Substitutions in a minibinder against a Methylopila C-type lysozyme inhibitor domain-containing protein

The target is a C-type lysozyme inhibitor domain-containing protein from Methylopila, possibly just one domain of it: MRRFAKGLVALAAVAGSGCAADVRPSLSPSAELADPVRYACNDGSFLSVRFQGDAADVTMVDGEKARLSRLRATSGVRYAADGYDLWSQGDTATWTAKGSPATACLAT

The starting design is a 64-residue minibinder: GPEYEVESLLRKFNNPEILYLAIQKLINKYGREAGIIADRLLKKQPPSMRRVRRRLRRLLRRLQ

This is the structural model for those sequences.
């Protein structure tokens, strides 16, 4: 009785067809290289924001996530979706969360 | 210039802890002069900002 015989047979049966073909869901290399910006806000909120050109991925302190789309702005860069609005300018931003007043934030 | 940026921060931030961090960033950018400007402008602010001014003065003494 050999110790290796048990593990070998089980893997071979699954691998032959288990490829989820998920290799096509490509992450853009640029998106993976962008460093998030952390914000601290007047109202006590904290954000982690990954800017990706035409989108911004916002992670809130409670773990909620939102993907915001770029809007036209006269200065800086602005993103919005689903009642969220982030308007970034240098090291500062204005953050609006659903149903809450806008708050000023500082990149930390 | 640094005076305009300090004035902008004072308009944007009412949280003392955040305002102090923002002033530190301007001192890193413009040097001690930005801190002197911030101390002068903070003199005109409400009493709730006294702690920011005290922390700033301690920092400025270390930068001498």
């Amino acid at each position: 009785m050999r110790r290796f015989a048990k593990g070998l047979v089980a893997l071979a049966a699954v691998a032959g067809s288990g490829c989820a073909a998920d290799v096509r869901p490509s992450l853009s290399p640029s998106a993976e290289l962008a460093d998030p910006v952390r914000y601290a806000c007047n109202d006590g909120s904290f954000l982690s924001v990954r800017f990706q050109g035409d989108a911004a991925d916002v992670t809130m302190v409670d773990g909620e996530k939102a993907r915001l789309s770029r809007l036209r702005a006269t200065s800086g860069v602005r993103y919005a979706a689903d009642g969220y609005d982030l308007w970034s300018q240098g090291d500062t931003a204005t953050w609006t969360a659903k149903g809450s007043p806008a708050t000023a934030c500082l990149a930390t | 210039g640094p005076e305009y940026e300090v004035e902008s921060l004072l308009r944007k931030f009412n949280n003392p802890e955040i305002l102090y961090l923002a002033i530190q960033k301007l001192i890193n950018k413009y040097g001690r002069e930005a801190g002197i400007i911030a101390d002068r402008l903070l003199k005109k602010q409400p009493p709730s900002m006294r702690r920011v001014r005290r922390r700033l003065r301690r920092l400025l003494r270390r930068l001498q």

The site on the target comprises A40, C41, G44, T92 and A104 through A107 in strands, with N42, D91 and T108 in loops. The binder approaches it with K12 at the end of helix 1, the loop residues F13, N14 and N15, and I18, A22 and K25 on helix 2. Every structure here, and every gain, loss or neutral effect, is a computational estimate rather than a measurement. Each variant is built on and compared with the parent, the best design so far.

Variant 1. With L9->N and I18->S, the modelled interface deteriorates sharply, and no reliable binding pose emerges. In the parent, L9 on helix 1 only grazes target T92, while I18 rests against target A40, C41 and L106. Both substitutions replace a hydrophobic side chain with a polar one, which could weaken that packing or the binder's own fold. Their effects cannot be separated.

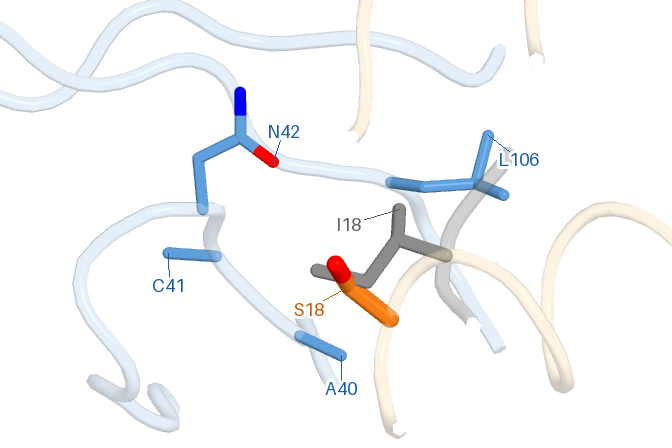
The I18->S substitution beside target A40, C41, N42 and L106, with the old side chain gray, the new one orange and the target's residues blue. Each close-up shows one of several predicted models, with close polar atoms joined by dashes; the description keeps to bonds found in a majority of the models.

Variant 2. I18->V improves the modelled interface greatly. Valine meets the same target residues, A40, C41 and L106, and the binder's K12 now also packs against target T92. Valine is still hydrophobic and branched but one carbon smaller, so it may let the binder settle more closely onto the strands. This variant becomes the parent.

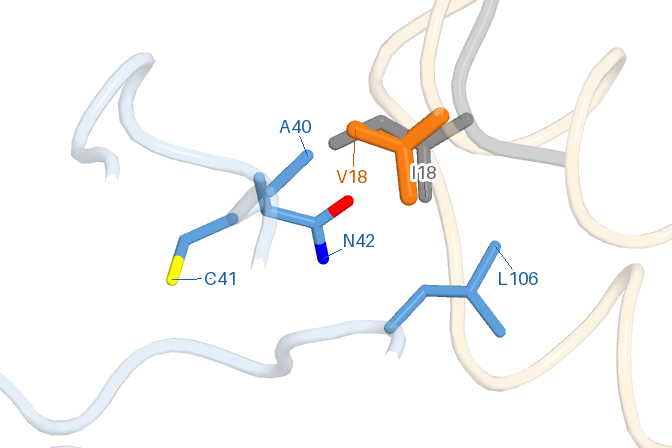
I18->V, with target A40, C41, N42 and L106.

Variant 3. N15->L makes the modelled interface deteriorate badly. The parent's asparagine lies against target N42 and hydrogen-bonds to its backbone, a bond that a leucine side chain cannot make. Only the bond from position 15's own backbone survives. The binder's F13 and N14 gain contacts with target N42, but K12 loses target T92 and V18 loses target C41. The asparagine probably helps position the whole loop.

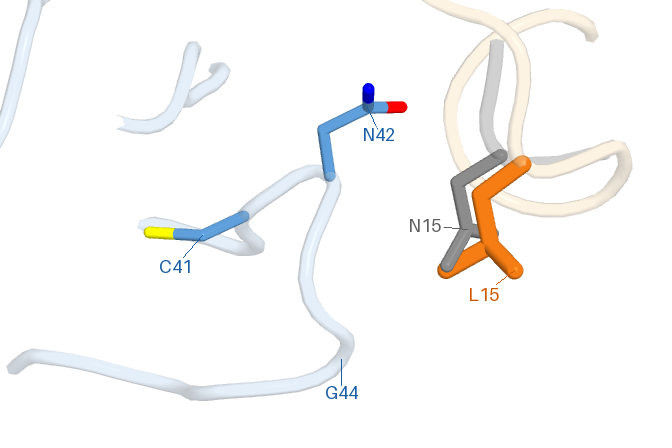
N15->L, with target C41, N42 and G44.

Variant 4. After R62->E, the modelled interface is essentially unchanged. This binder position lies on helix 4 and has no lasting contact with the target as either residue, which likely explains why a charge reversal is tolerated. The parent is retained.

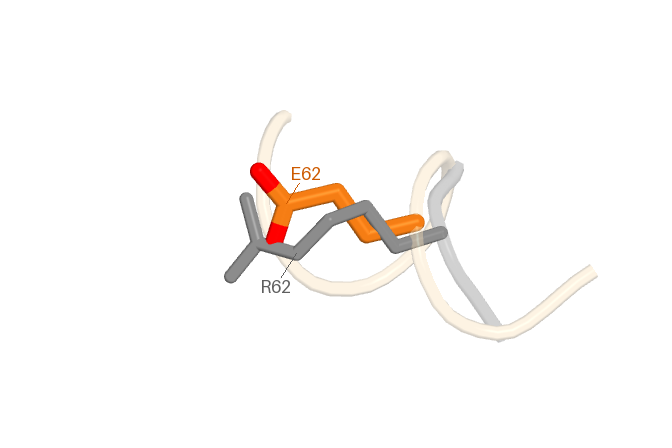
R62->E, with no target residue near enough to draw.

Variant 5. Combining N14->L and N15->T brings a severe deterioration, leaving the modelled interface without a dependable pose. Both asparagines of the binder's loop bond to target N42 through their backbones, and N15 adds its side chain. Threonine is polar but shorter and may not reach the same partner, although either substitution could account for the loss.

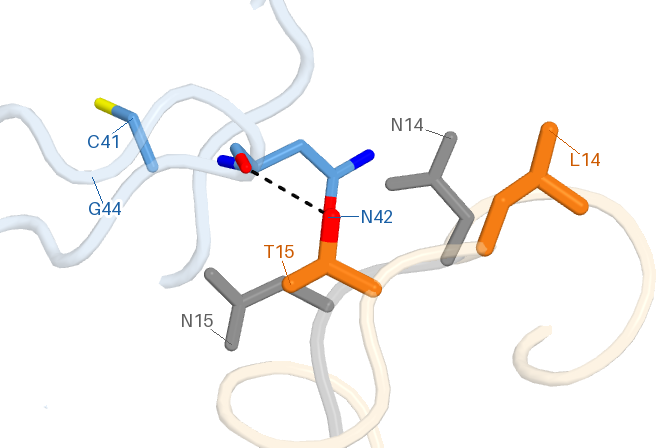
N14->L and N15->T, with target C41, N42 and G44.

Variant 6. N14->L is now made alone, and the modelled interface deteriorates greatly. The backbone hydrogen bond to target N42 persists, so the contacts do not explain the result. Asparagine readily adopts turn conformations that are costly for leucine, and it may be needed here to shape the loop.

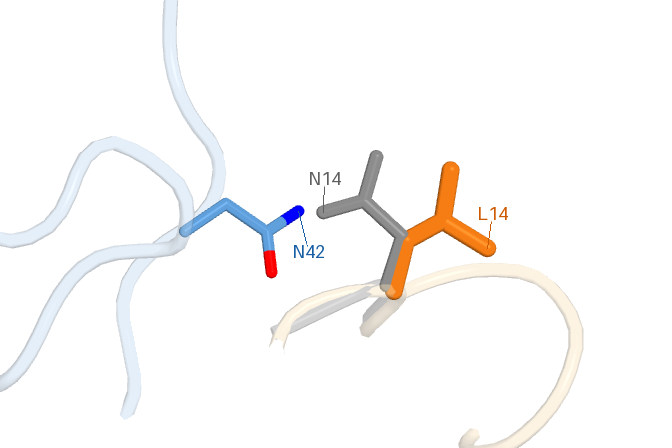
N14->L, with target N42.

Variant 7. The pair F13->M and K25->R causes a large deterioration in the modelled interface. F13 covers target T92, A104, C105 and L106, whereas methionine misses C105. Arginine keeps the salt bridge to target D91, the hydrogen bond to the A107 backbone and the packing on L106, but trades packing on D91 for A107. Elsewhere, the binder's N14 comes against target N42, and K12 stops packing on target T92. A flexible chain may cover this patch less well than a flat ring, but neither substitution is tested alone.

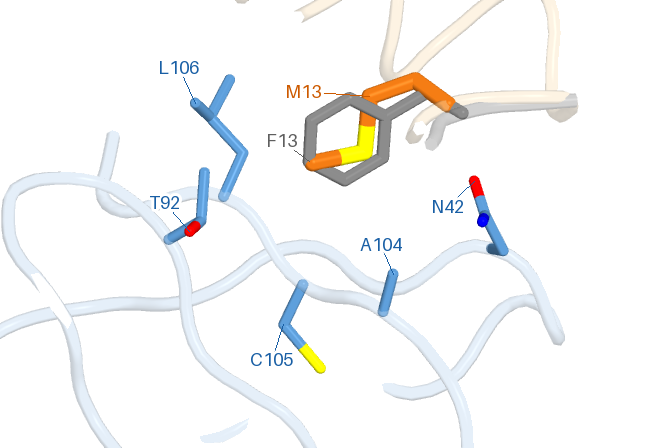
F13->M, with target N42, T92, A104, C105 and L106.

Variant 8. Under K12->W and F13->I, the modelled interface deteriorates heavily and the binder's placement becomes uncertain. The parent's K12 bonds to target T92 and, through its backbone, to N42, while F13 lies across the neighbouring strands. Adding a bulky ring at one position while removing the ring from the next could spoil that fit in either place.

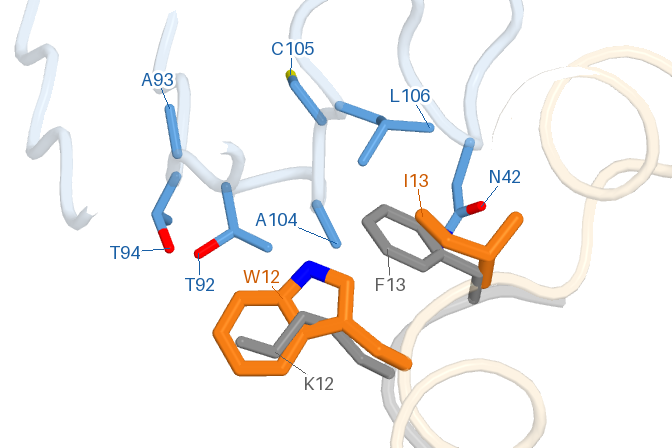
K12->W and F13->I, with target N42, T92, A93, T94, A104, C105 and L106.

Variant 9. F13->Y leaves the modelled interface about level with the parent's. Tyrosine keeps target A104 and L106 but gives up T92 and C105. The binder's K12 moves from target T92 to A104, L21 gains target L106 and T108, and A22 loses L106. The ring seems to accommodate a hydroxyl through a small rearrangement in which gains offset losses. F13 stays.

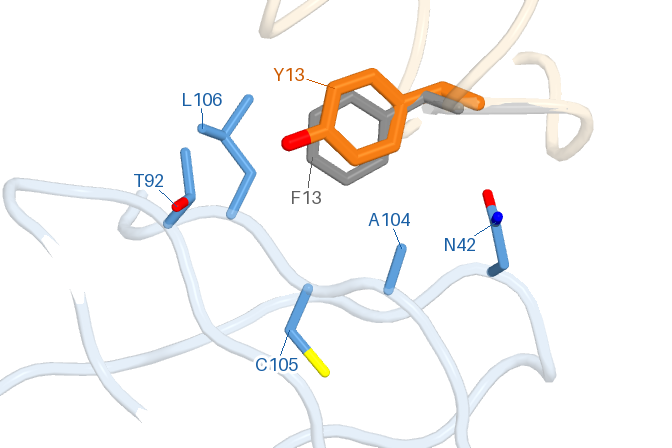
F13->Y, with target N42, T92, A104, C105 and L106.

Variant 10. With K12->A and V18->I, the modelled interface deteriorates markedly. Alanine keeps the backbone bond to target N42 but does not reach T92. Isoleucine touches target A40, C41 and L106 as valine does, yet the binder's N15 loses all contact with target N42. Undoing the gain of variant 2 may be enough to explain the drop, so the cost of alanine is unknown.

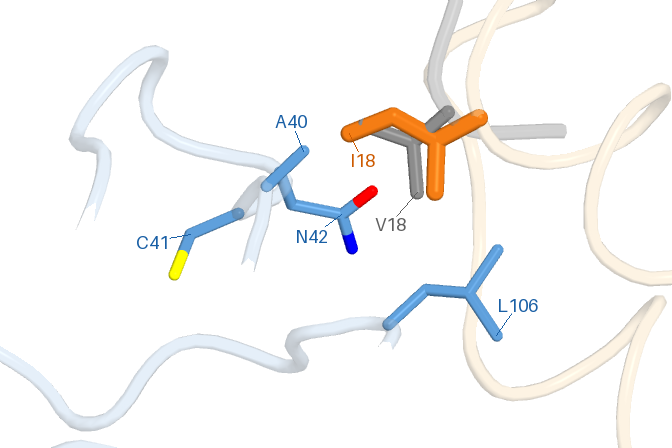
V18->I, with target A40, C41, N42 and L106.

Variant 11. V18->I together with K25->R yields a modelled interface that deteriorates substantially. Both positions keep their partners, including the salt bridge from position 25 to target D91, but the binder's K12 no longer packs on target T92. That reverses the contact gained in variant 2 and again points toward isoleucine, without showing whether arginine is harmless.

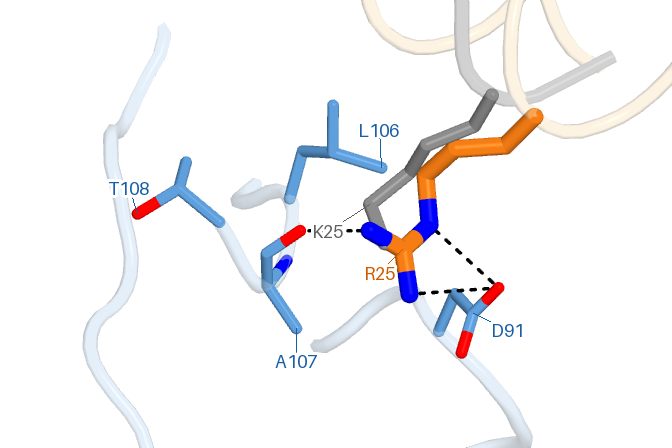
K25->R, with target D91, L106, A107 and T108.

Variant 12. K12->Y and A22->L lead to a steep deterioration of the modelled interface, with no trustworthy pose. Tyrosine replaces the lysine that bonds to target T92, and leucine enlarges a small residue already touching target L106. Crowding at either position is plausible.

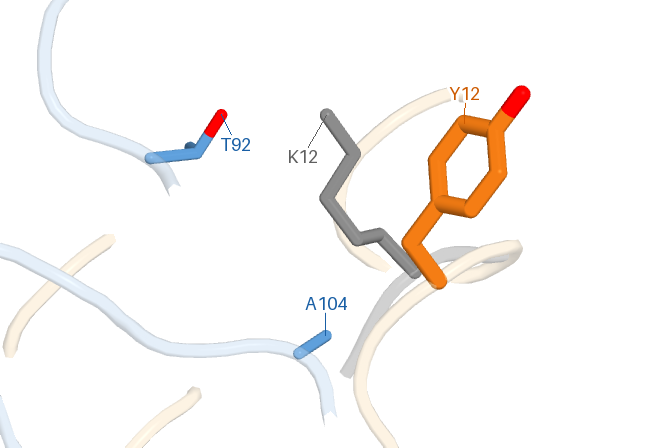
K12->Y beside target T92 and A104, with the variant laid onto the parent's pose.

Variant 13. With K12->I and N28->R, the modelled interface improves. Isoleucine retains the backbone bond to target N42 and loses lysine's hydrogen bond and packing with T92, showing that these are dispensable in this setting. Position 28, on helix 2, has no persistent target contact before or after. The contacts do not account for the gain, and neither substitution can claim it alone. Both are carried into the new parent.

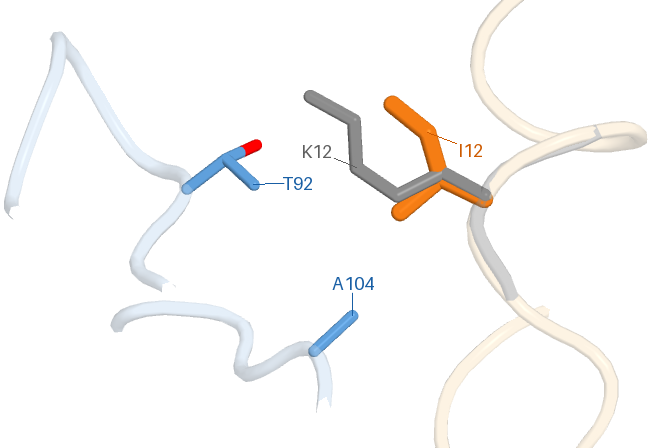
K12->I, with target T92 and A104.

Variant 14. I12->H makes the modelled interface deteriorate strongly. Histidine preserves the backbone bond to target N42, and no change in contacts explains the drop. The side chain evidently matters even so, perhaps because an aliphatic residue supports the end of helix 1 better than a polar ring.

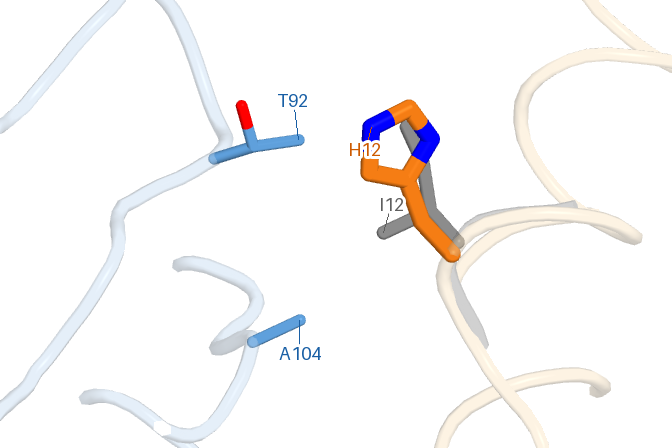
I12->H, with target T92 and A104.

Variant 15. When N15->S is paired with A22->F, the modelled interface deteriorates drastically and no convincing pose remains. Serine may be too short to reproduce asparagine's bond to the backbone of target N42, and phenylalanine may crowd target L106. Either could displace the binder.

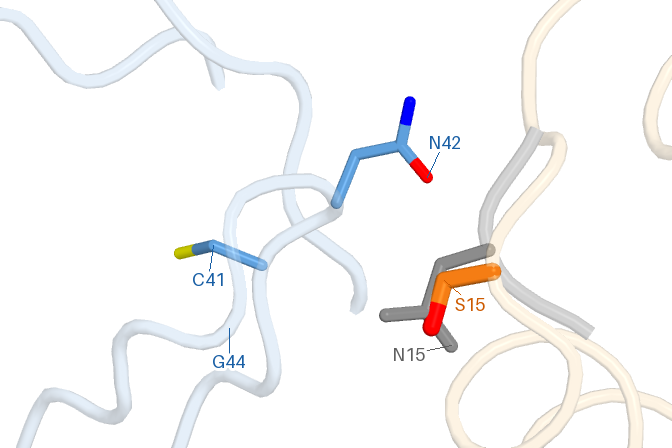
N15->S, with target C41, N42 and G44.

Variant 16. N14->L, repeated on the current parent, again produces a large deterioration in the modelled interface. As in variant 6, the backbone bond to target N42 holds. The same result in a second background strengthens the inference that asparagine serves the loop's shape.

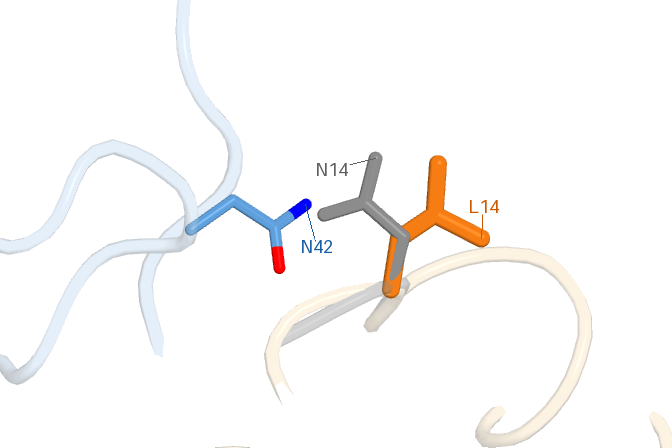
N14->L, with target N42.

Variant 17. Following I12->Y and L21->I, the modelled interface deteriorates by a wide margin. Tyrosine keeps the backbone bond to target N42 and adds packing on T92 and A104. On helix 2, I21 packs against target L106 and T108, which leucine only brushed, while A22 loses L106. The added contacts may come at the price of a shifted helix, and either substitution could be responsible.

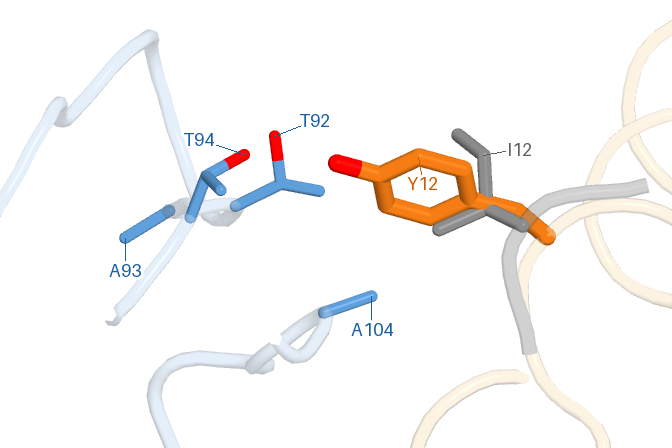
I12->Y, with target T92, A93, T94 and A104.

The best design overall is variant 13, carrying I18->V, K12->I and N28->R. Its modelled interface is greatly improved over the start and is predicted with confidence. Its sequence is: GPEYEVESLLRIFNNPEVLYLAIQKLIRKYGREAGIIADRLLKKQPPSMRRVRRRLRRLLRRLQ

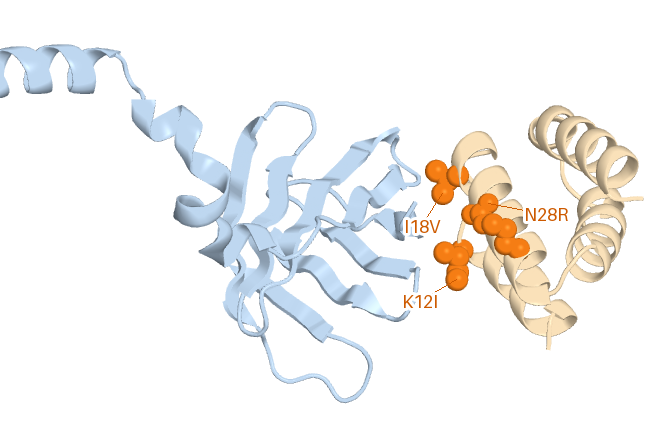
The final complex, with the target pale blue, the binder pale orange and the side chains that differ from the start as orange spheres.

Against this target, the predictions favor a binder that presents backbone hydrogen bonds from positions 12, 14 and 15 to target N42. They favor asparagine at both 14 and 15, apparently for loop shape at the first and a side-chain bond to the target's backbone at the second. Leucine at either is costly.

Around target L106, they favor closely fitted hydrophobic residues. Position 13 suits phenylalanine, over target T92 and A104 through L106, with tyrosine about equal. Position 18 prefers valine to isoleucine against target A40, C41 and L106, the clearest single gain. Alanine at 22 and lysine at 25, which pairs with target D91 and bonds to the A107 backbone, are sensible to keep, though their replacements appear only alongside other substitutions.

The predictions also favor I12 and R28 as a pair. Rings at position 12 are best avoided, since every variant bearing one fares much worse, although only histidine is tested alone. Extra contacts are no guarantee of a better modelled interface at this site.